The target is a bacterial plasmid stabilization protein.

Target sequence: MRLVITEKAEKDLAGLDRRTSQRIRDAFDVMITNVNMVDLKKLKGTRDRWRLRVGDYRVLLQIVGDEATVYALRVKHRKEAYK

Starting binder sequence: DKKYANIDVTVFGGWVEVEIEDPNGKDDVLGYQLYNIDEVAEIIANEVKEFIKENLGIDVSDEFVEEIKEEVKKAIEELVNEGKEEVVIYVDVN

Computed backbone of the complex, before any changes:
Amino acid sequence: MRLVITEKAEKDLAGLDRRTSQRIRDAFDVMITNVNMVDLKKLKGTRDRWRLRVGDYRVLLQIVGDEATVYALRVKHRKEAYK
Amino acid sequence: DKKYANIDVTVFGGWVEVEIEDPNGKDDVLGYQLYNIDEVAEIIANEVKEFIKENLGIDVSDEFVEEIKEEVKKAIEELVNEGKEEVVIYVDVN
């Protein structure tokens, strides 16, 4: 399994503090080594889009070539509505 | 306890991405190409209905689903037209 972080995702990561950005990059390394160790869900309505959850952050992924290449497309923080 | 769902809506590269989450941490993630805001919002509202039924045990009315659809449609329009990065909709089903 090979990971490509897109320019857009790199900009997203650069906008985070260093500790948070590193935590997400560490989660990418875990995902590549053992996909069962990370919180992944496939997006309903898509053929190849997935969401990785890292704490309060979400990473949009695209998996191409039967898991040969994984593209990290965007990184975003989850926001809560009023309870 | 309260029964609700959070619907987190973002738009990226001609796609709408939705994360639905309940108070117990159950979630669903959706992604649709944004070919027609009204049709995509209707699909999302129906997925929210099914999420609420499966995870909260409540079968919401057709009128409630229509309200969800209008909120989702408004959220997509704000993301596309007003430069917002994320819109969260709170759905209270108590």

All structures and binding effects described here were predicted by computation, and none was measured.

## Variant 1: Thr10 to Ser

Binding was evaluated for Thr10 to Ser, which was predicted neither to help nor to hurt. Thr10, on the binder's first strand, lay against target Lys76 and hydrogen-bonded to it. Serine gave up the packing but kept the bond, suggesting that the methyl group contributed little. The starting design remained the baseline.

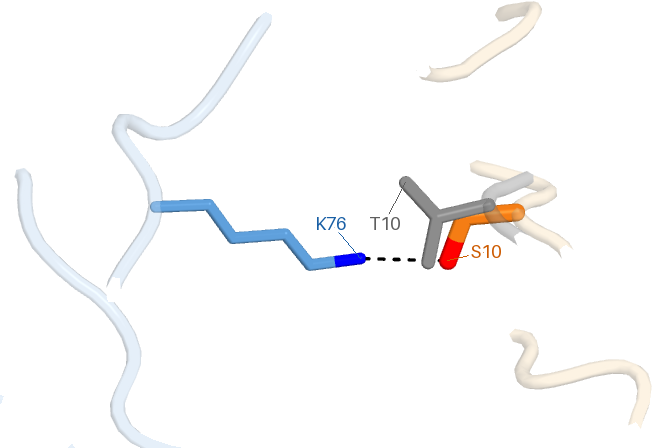
Thr10 to Ser beside target Lys76, with the old side chain in gray, the new one in orange and target residues in blue. Each close-up shows one of several predicted models, with close polar atoms joined by dashes; the discussion ignores those that don't recur across predictions.

## Variant 2: Glu21 to Ser

The Glu21 to Ser variant was predicted to bind about as well as the baseline and was not kept. Glu21, on the second strand, formed salt bridges with target Arg53 and Arg78, whereas serine made no lasting contact. Those bridges seemed dispensable, perhaps because binder Glu19 and Asp27 also paired with Arg53.

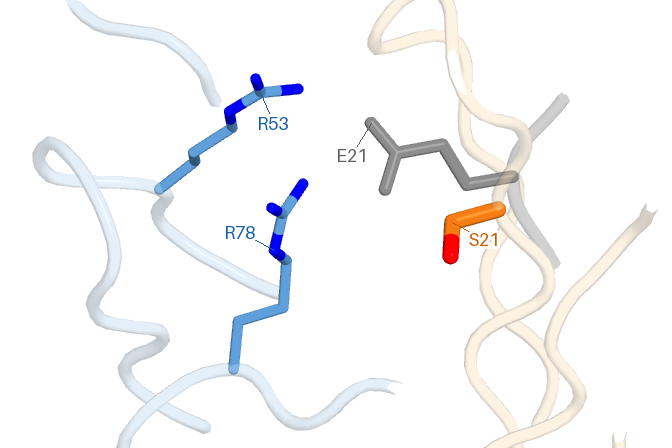
Glu21 to Ser, with target Arg53 and Arg78.

## Variant 3: Tyr4 to Phe, Glu17 to Leu

Together, Tyr4 to Phe and Glu17 to Leu weakened predicted affinity, and both were dropped. Tyr4, on the first strand, had no consistent partner in this baseline. Glu17, on the second, rested on target Leu43 and formed a salt bridge with Lys76. Leucine cannot make that bridge, but the variant could not be placed reliably on the target, so the cause stayed uncertain.

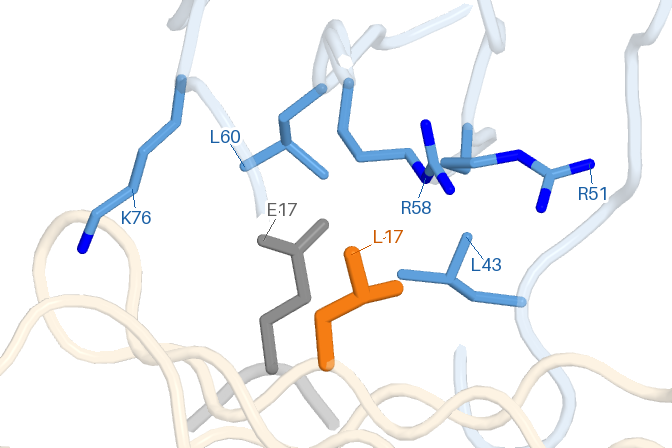
Glu17 to Leu, with target Leu43, Arg51, Arg58, Leu60 and Lys76.

## Variant 4: Glu17 to Ser, Tyr90 to Leu

Binding was evaluated for Glu17 to Ser with Tyr90 to Leu, a pair predicted to hurt it. Serine lacks the reach and charge that Glu17 brought to target Leu43 and Lys76, while leucine removed a fourth-strand ring that had leaned on target Tyr82. The modelled complex was too uncertain to show new contacts, and the baseline stood.

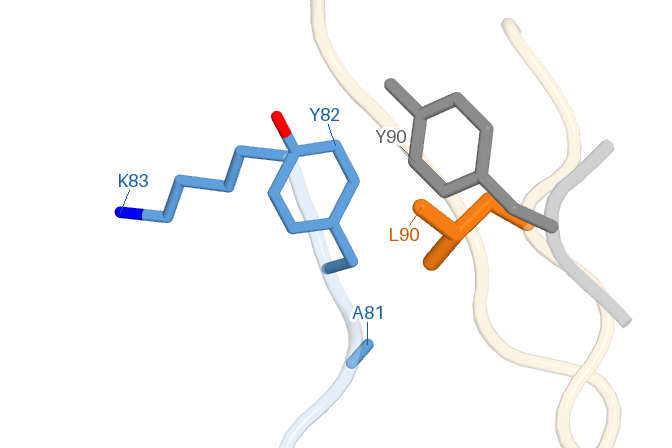
Tyr90 to Leu, with target Ala81, Tyr82 and Lys83.

## Variant 5: Asn6 to Asp

The Asn6 to Asp variant was predicted to bind worse and was set aside. Asn6, on the first strand, only grazed target Ala81. Aspartate lost even that, and binder Tyr90 came away from target Tyr82. The two side chains are nearly the same size, so the neutral amide may have helped to seat the target's C-terminal tail.

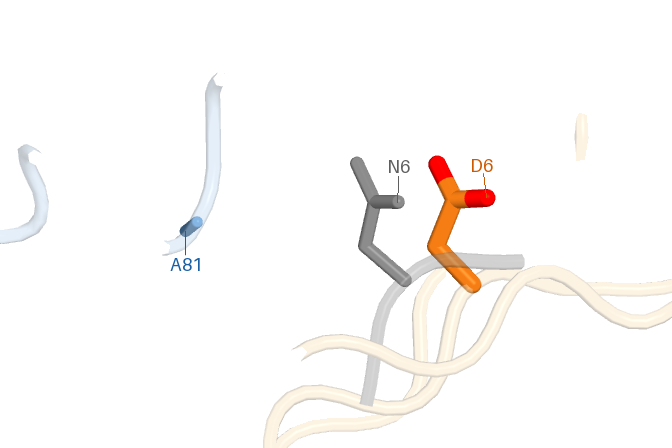
Asn6 to Asp, with target Ala81.

## Variant 6: Glu47 to Asp

Glu47 to Asp greatly weakened predicted affinity and was not retained. Glu47, on the binder's first helix, just reached target Lys44, and with aspartate no dependable binding arrangement emerged. Aspartate is shorter and less suited to helices, either of which might have mattered, but so faint a contact does not explain so large a loss.

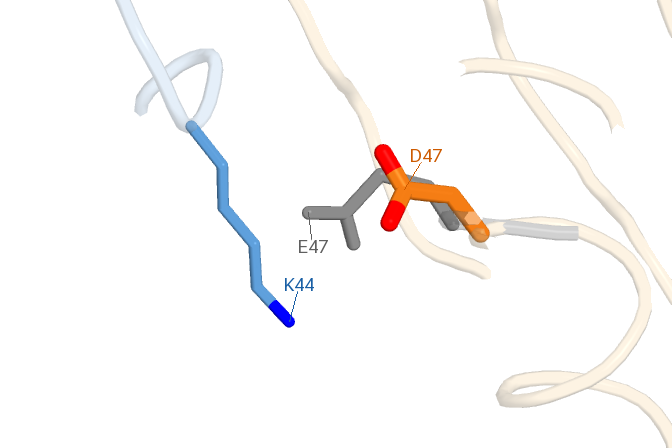
Glu47 to Asp, with target Lys44.

## Variant 7: Glu17 to Tyr

Binding was evaluated for Glu17 to Tyr, which was predicted to help greatly. Tyrosine gave up the salt bridge to target Lys76 but stayed against Leu43, added packing with Arg49 and Leu60, and hydrogen-bonded to Arg49. This face of the target is very basic, yet its two leucines offer a nonpolar patch that a broad ring probably covered better than a carboxylate could. The Tyr17 design became the baseline.

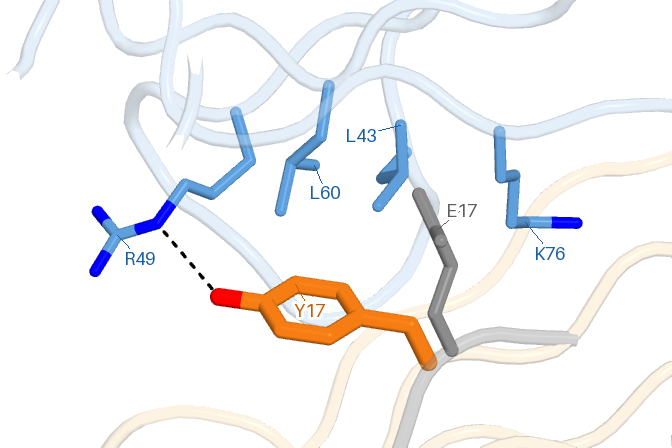
Glu17 to Tyr, with target Leu43, Arg49, Leu60 and Lys76.

## Variant 8: Glu21 to Thr, Asp27 to Trp

The variant with Glu21 to Thr and Asp27 to Trp was predicted to bind worse, leaving the baseline unchanged. Glu21 had by now paired with target Arg58 and Arg78, whereas threonine only touched and hydrogen-bonded to Arg78. On the third strand, Trp27 kept a backbone hydrogen bond to target Lys41 but replaced the salt bridges to Lys41, Arg51 and Arg53 with packing. Salt bridges elsewhere came and went. Removing two acids from so basic a surface was the likely cost, though their shares could not be separated.

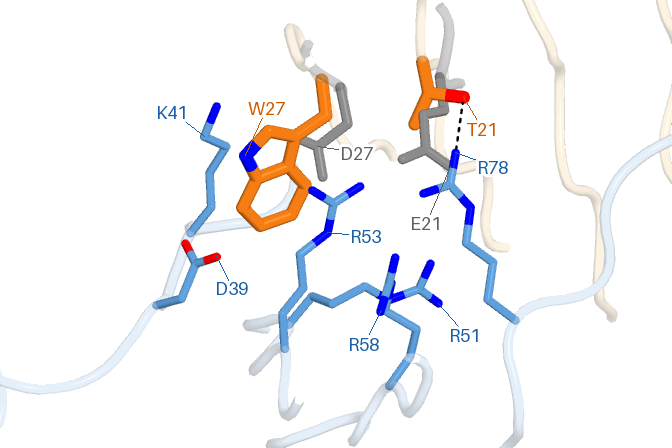
Asp27 to Trp and Glu21 to Thr, with target Asp39, Lys41, Arg51, Arg53, Arg58 and Arg78.

## Variant 9: Asn6 to His

Asn6 to His sharply lowered predicted affinity and was discarded. In this baseline, Asn6 lay against target Glu80 and hydrogen-bonded to the backbone of Ala81. Histidine held neither contact, and binder Val88 and Tyr90 lost their hold on target Ala81 and Tyr82, respectively. As with aspartate, the tail seemed to need the particular size and hydrogen bonding of asparagine.

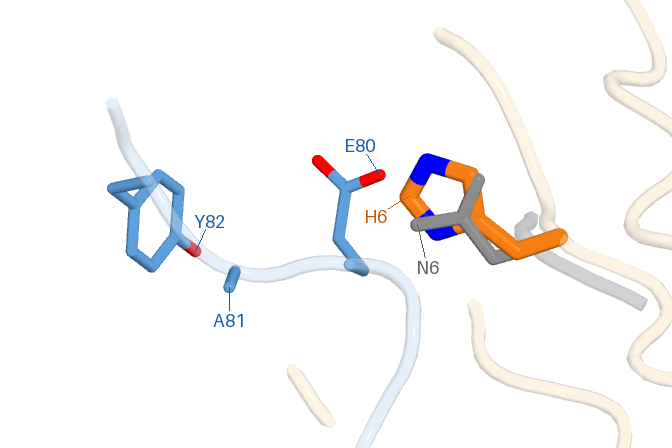
Asn6 to His, with target Glu80, Ala81 and Tyr82.

## Variant 10: Leu30 to Phe, Tyr90 to Trp

Binding was evaluated for Leu30 to Phe with Tyr90 to Trp, which hurt it in the prediction. On the third strand, Phe30 met target Lys44 as leucine had, but the salt bridge from binder Glu47 to that lysine disappeared. Trp90 contacted target Lys83 in place of Ala81 and Tyr82. Extra bulk at either site may have displaced useful contacts, and neither substitution was kept.

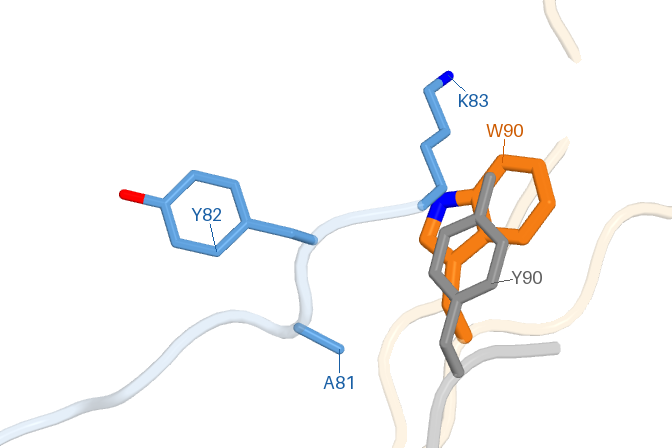
Tyr90 to Trp, with target Ala81, Tyr82 and Lys83.

## Variant 11: Tyr90 to Phe

The Tyr90 to Phe variant was expected to bind about equally, so the baseline stayed. Tyrosine had sat against target Ala81 and Tyr82, while phenylalanine only brushed them. Apparently neither the hydroxyl nor snug packing was essential when a ring of similar size remained.

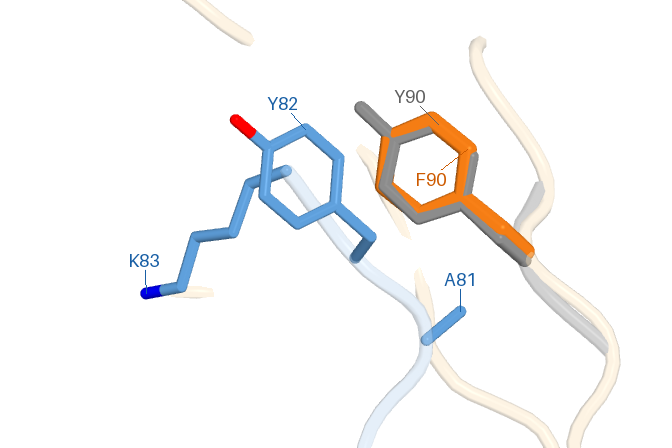
Tyr90 to Phe, with target Ala81, Tyr82 and Lys83.

## Variant 12: Tyr4 to Met, Glu86 to Asn

Tyr4 to Met and Glu86 to Asn together cut predicted affinity severely and were dropped. Tyr4 rested on target Tyr82 in this baseline, a contact methionine did not maintain. Glu86, in a binder loop, had formed a salt bridge with target Lys76 and lain along Lys79, whereas asparagine merely skimmed Lys79. Losing the aromatic contact, the charge pair or both could account for the result.

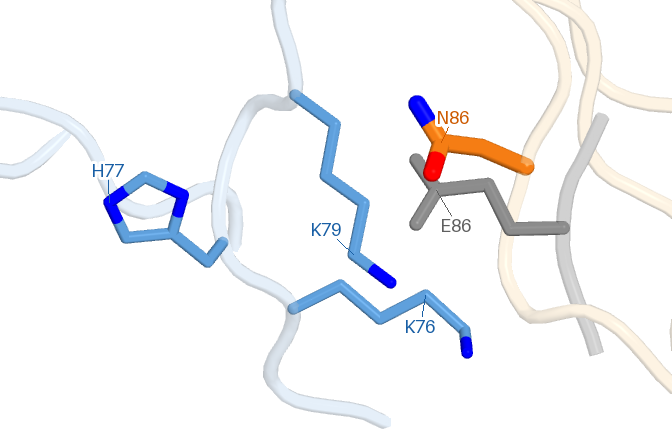
Glu86 to Asn, with target Lys76, His77 and Lys79.

## Variant 13: Lys2 to Met, Asp8 to Arg

Binding was evaluated for Lys2 to Met with Asp8 to Arg, which was predicted to hurt it badly. Lys2, in the binder's opening loop, had touched and hydrogen-bonded to target Tyr82, and methionine did neither. On the first strand, Arg8 lost the aspartate's salt bridge to target Lys76, gaining one to Glu80 and a hydrogen bond to the Lys79 backbone. It also brought positive charge close to target Arg78, and that repulsion may have compounded the losses. The baseline was retained.

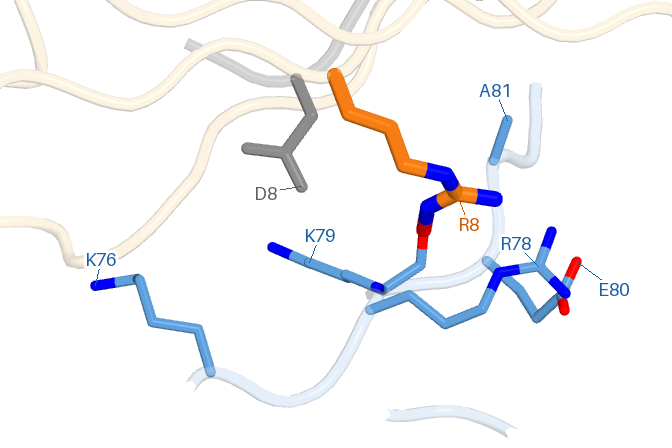
Asp8 to Arg, with target Lys76, Arg78, Lys79, Glu80 and Ala81.

## Variant 14: Gly25 to Gln, Leu30 to Glu

The variant with Gly25 to Gln and Leu30 to Glu, both on the third strand, was predicted to bind much as before and was not adopted. Gly25 had marginal contact with target Arg53, and glutamine added only a glancing one with Arg78. Glu30 lay along target Lys44 as leucine had, without forming a salt bridge, which may be why the added charge brought no benefit.

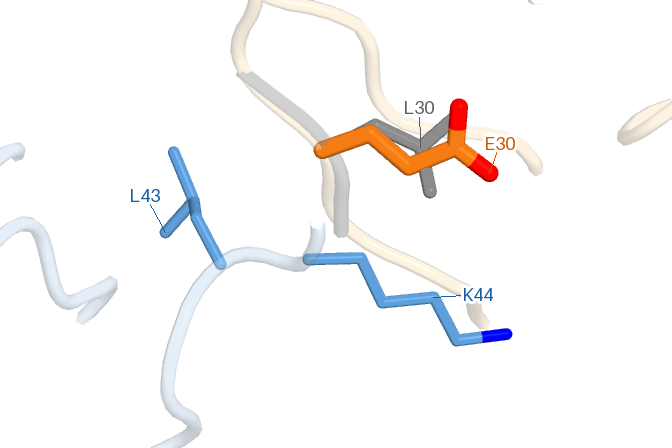
Leu30 to Glu, with target Leu43 and Lys44.

## Variant 15: Tyr4 to Asp

Tyr4 to Asp weakened predicted affinity and was not carried forward. The short, charged aspartate offered nothing in place of the ring's contact with target Tyr82. Methionine had lost the same contact, and this single substitution suggested that the aromatic packing was useful in this baseline.

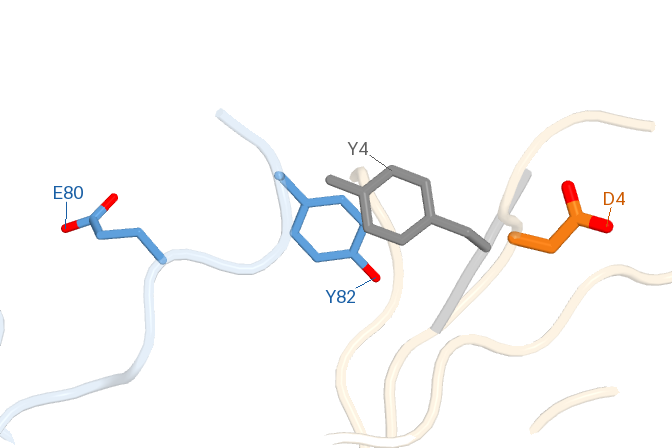
Tyr4 to Asp, with target Glu80 and Tyr82.

## Variant 16: Thr10 to Ser, Trp15 to Leu

Binding was evaluated for Thr10 to Ser with Trp15 to Leu, which was predicted to help greatly, and both joined the baseline. Ser10 hydrogen-bonded to target Lys76, where threonine had by now only packed. On the second strand, Trp15 had rested on target Thr46, while leucine lightly touched Leu43, Thr46 and Arg49.

The contacts around them shifted. Binder Phe12 gained target Arg58 and Val59, and binder Asp8 formed a salt bridge with Arg78, although binder Tyr17 let go of Arg49 and Leu60. Removing the bulky indole may have let the sheet settle differently. Ser10 alone had been neutral, but in another background, so the gain could be assigned only to the pair.

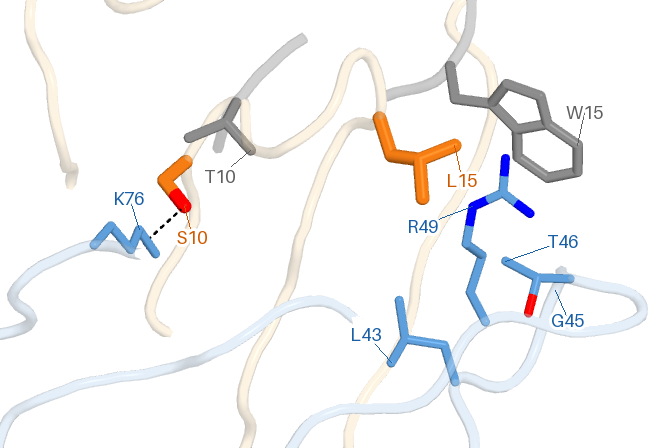
Trp15 to Leu and Thr10 to Ser, with target Leu43, Gly45, Thr46, Arg49 and Lys76.

## Variant 17: Val29 to Phe, Glu47 to Val

Val29 to Phe with Glu47 to Val greatly reduced predicted affinity, and neither was kept. Val29, on the third strand, fitted against target Lys41, Leu43 and Arg51. Phenylalanine preserved the main-chain hydrogen bond with target Lys44 but packed only against Arg51. Val47 lost the glutamate's salt bridge to Lys44, and binder Tyr17 and Glu19 lost contact with Arg51. Crowding by the ring and the missing charge were both plausible causes.

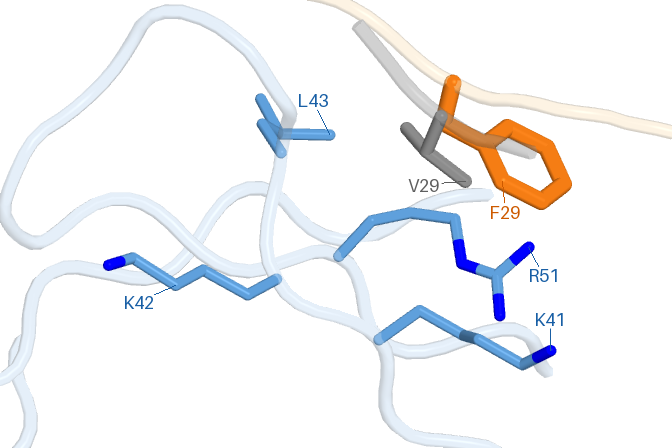
Val29 to Phe, with target Lys41, Lys42, Leu43 and Arg51.

## Variant 18: Phe12 to Tyr, Glu19 to Asp

The variant with Phe12 to Tyr and Glu19 to Asp was predicted to bind far worse and was set aside. Phe12, on the first strand, had nestled among target Arg58, Val59, Leu60, Arg74, Val75 and Lys76, whereas tyrosine met only Leu73 and Arg74. On the second strand, Asp19 kept the salt bridges to target Arg51 and Arg58 but lost Arg78. The hydroxyl may have fitted the pocket poorly, and the shorter acid may have lacked reach, but neither was tested alone.

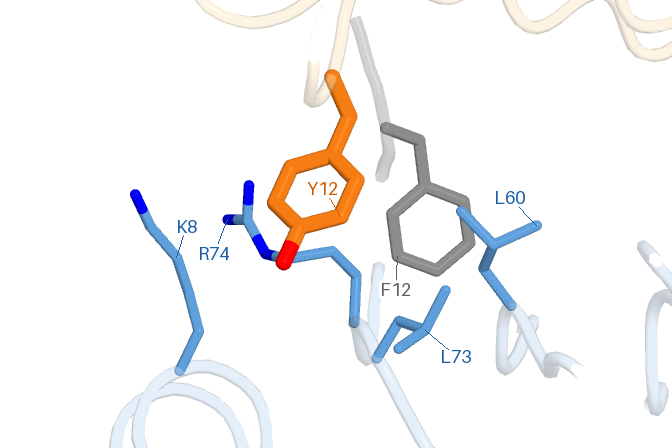
Phe12 to Tyr, with the old binder laid onto the new pose beside target Lys8, Leu60, Leu73 and Arg74.

## Variant 19: Tyr17 to Glu, Lys26 to Asp

Tyr17 to Glu with Lys26 to Asp strongly weakened predicted affinity, so the baseline held. Tyr17 had lain against target Leu43, Arg51 and Lys76, while glutamate made a salt bridge to Arg74 instead. Binder Phe12 shifted from target Arg58 and Val59 toward Lys8 and Leu73. Position 26, on the third strand, engaged the target with neither side chain. Given variant 7, loss of the ring was the likelier cause.

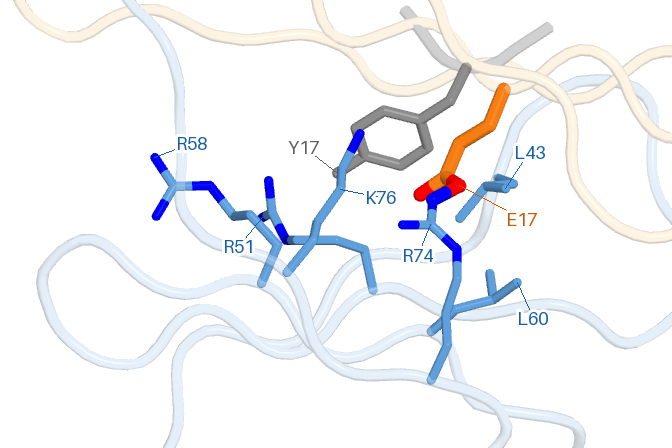
Tyr17 to Glu, with target Leu43, Arg51, Arg58, Leu60, Arg74 and Lys76.

## What the predictions favor

The best design was variant 16, carrying Thr10 to Ser, Trp15 to Leu and Glu17 to Tyr. It was predicted to bind far better than the start, with a confidently modelled interface.

Final binder sequence: DKKYANIDVSVFGGLVYVEIEDPNGKDDVLGYQLYNIDEVAEIIANEVKEFIKENLGIDVSDEFVEEIKEEVKKAIEELVNEGKEEVVIYVDVN

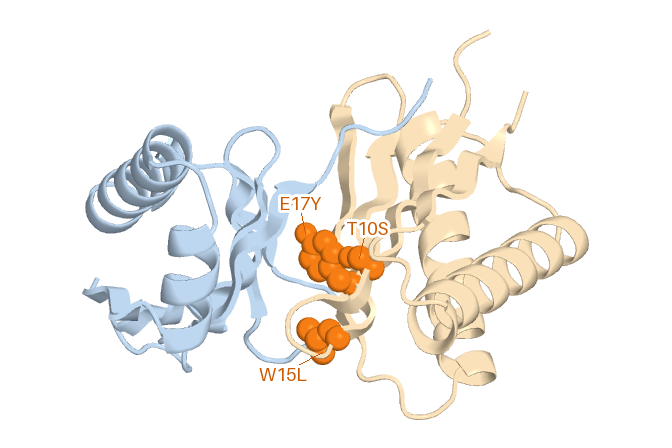
The final complex, with the target in pale blue, the binder in pale orange and the side chains that differ from the start as orange spheres.

The predictions favored two aromatic anchors on the binder's sheet: Tyr17 over target Leu43, the clearest single gain, and Phe12 beside target Val59 and Leu60. The smaller Ser10 and Leu15 were favored as a pair. Along the sheet's edge, compact Val29 and Gly31 made backbone hydrogen bonds with target Lys44.

Around this core, the favored design met the target's lysines and arginines with acids at Asp8, Glu19, Asp27, Asp28 and Glu47, and held its tail with the neutral amide of Asn6. Binder positions 21, 25 and 30 tolerated some polar replacements, and position 90 accepted phenylalanine.

The predictions argued against replacing binder Asn6, shortening Glu47, or putting an acid at position 4 or 17. On the weaker evidence of paired substitutions, they also disfavored a positive charge at 8, a hydroxyl on the ring at 12, a shorter acid at 19, loss of the acid at 86, and extra bulk at 27, 29 or 90.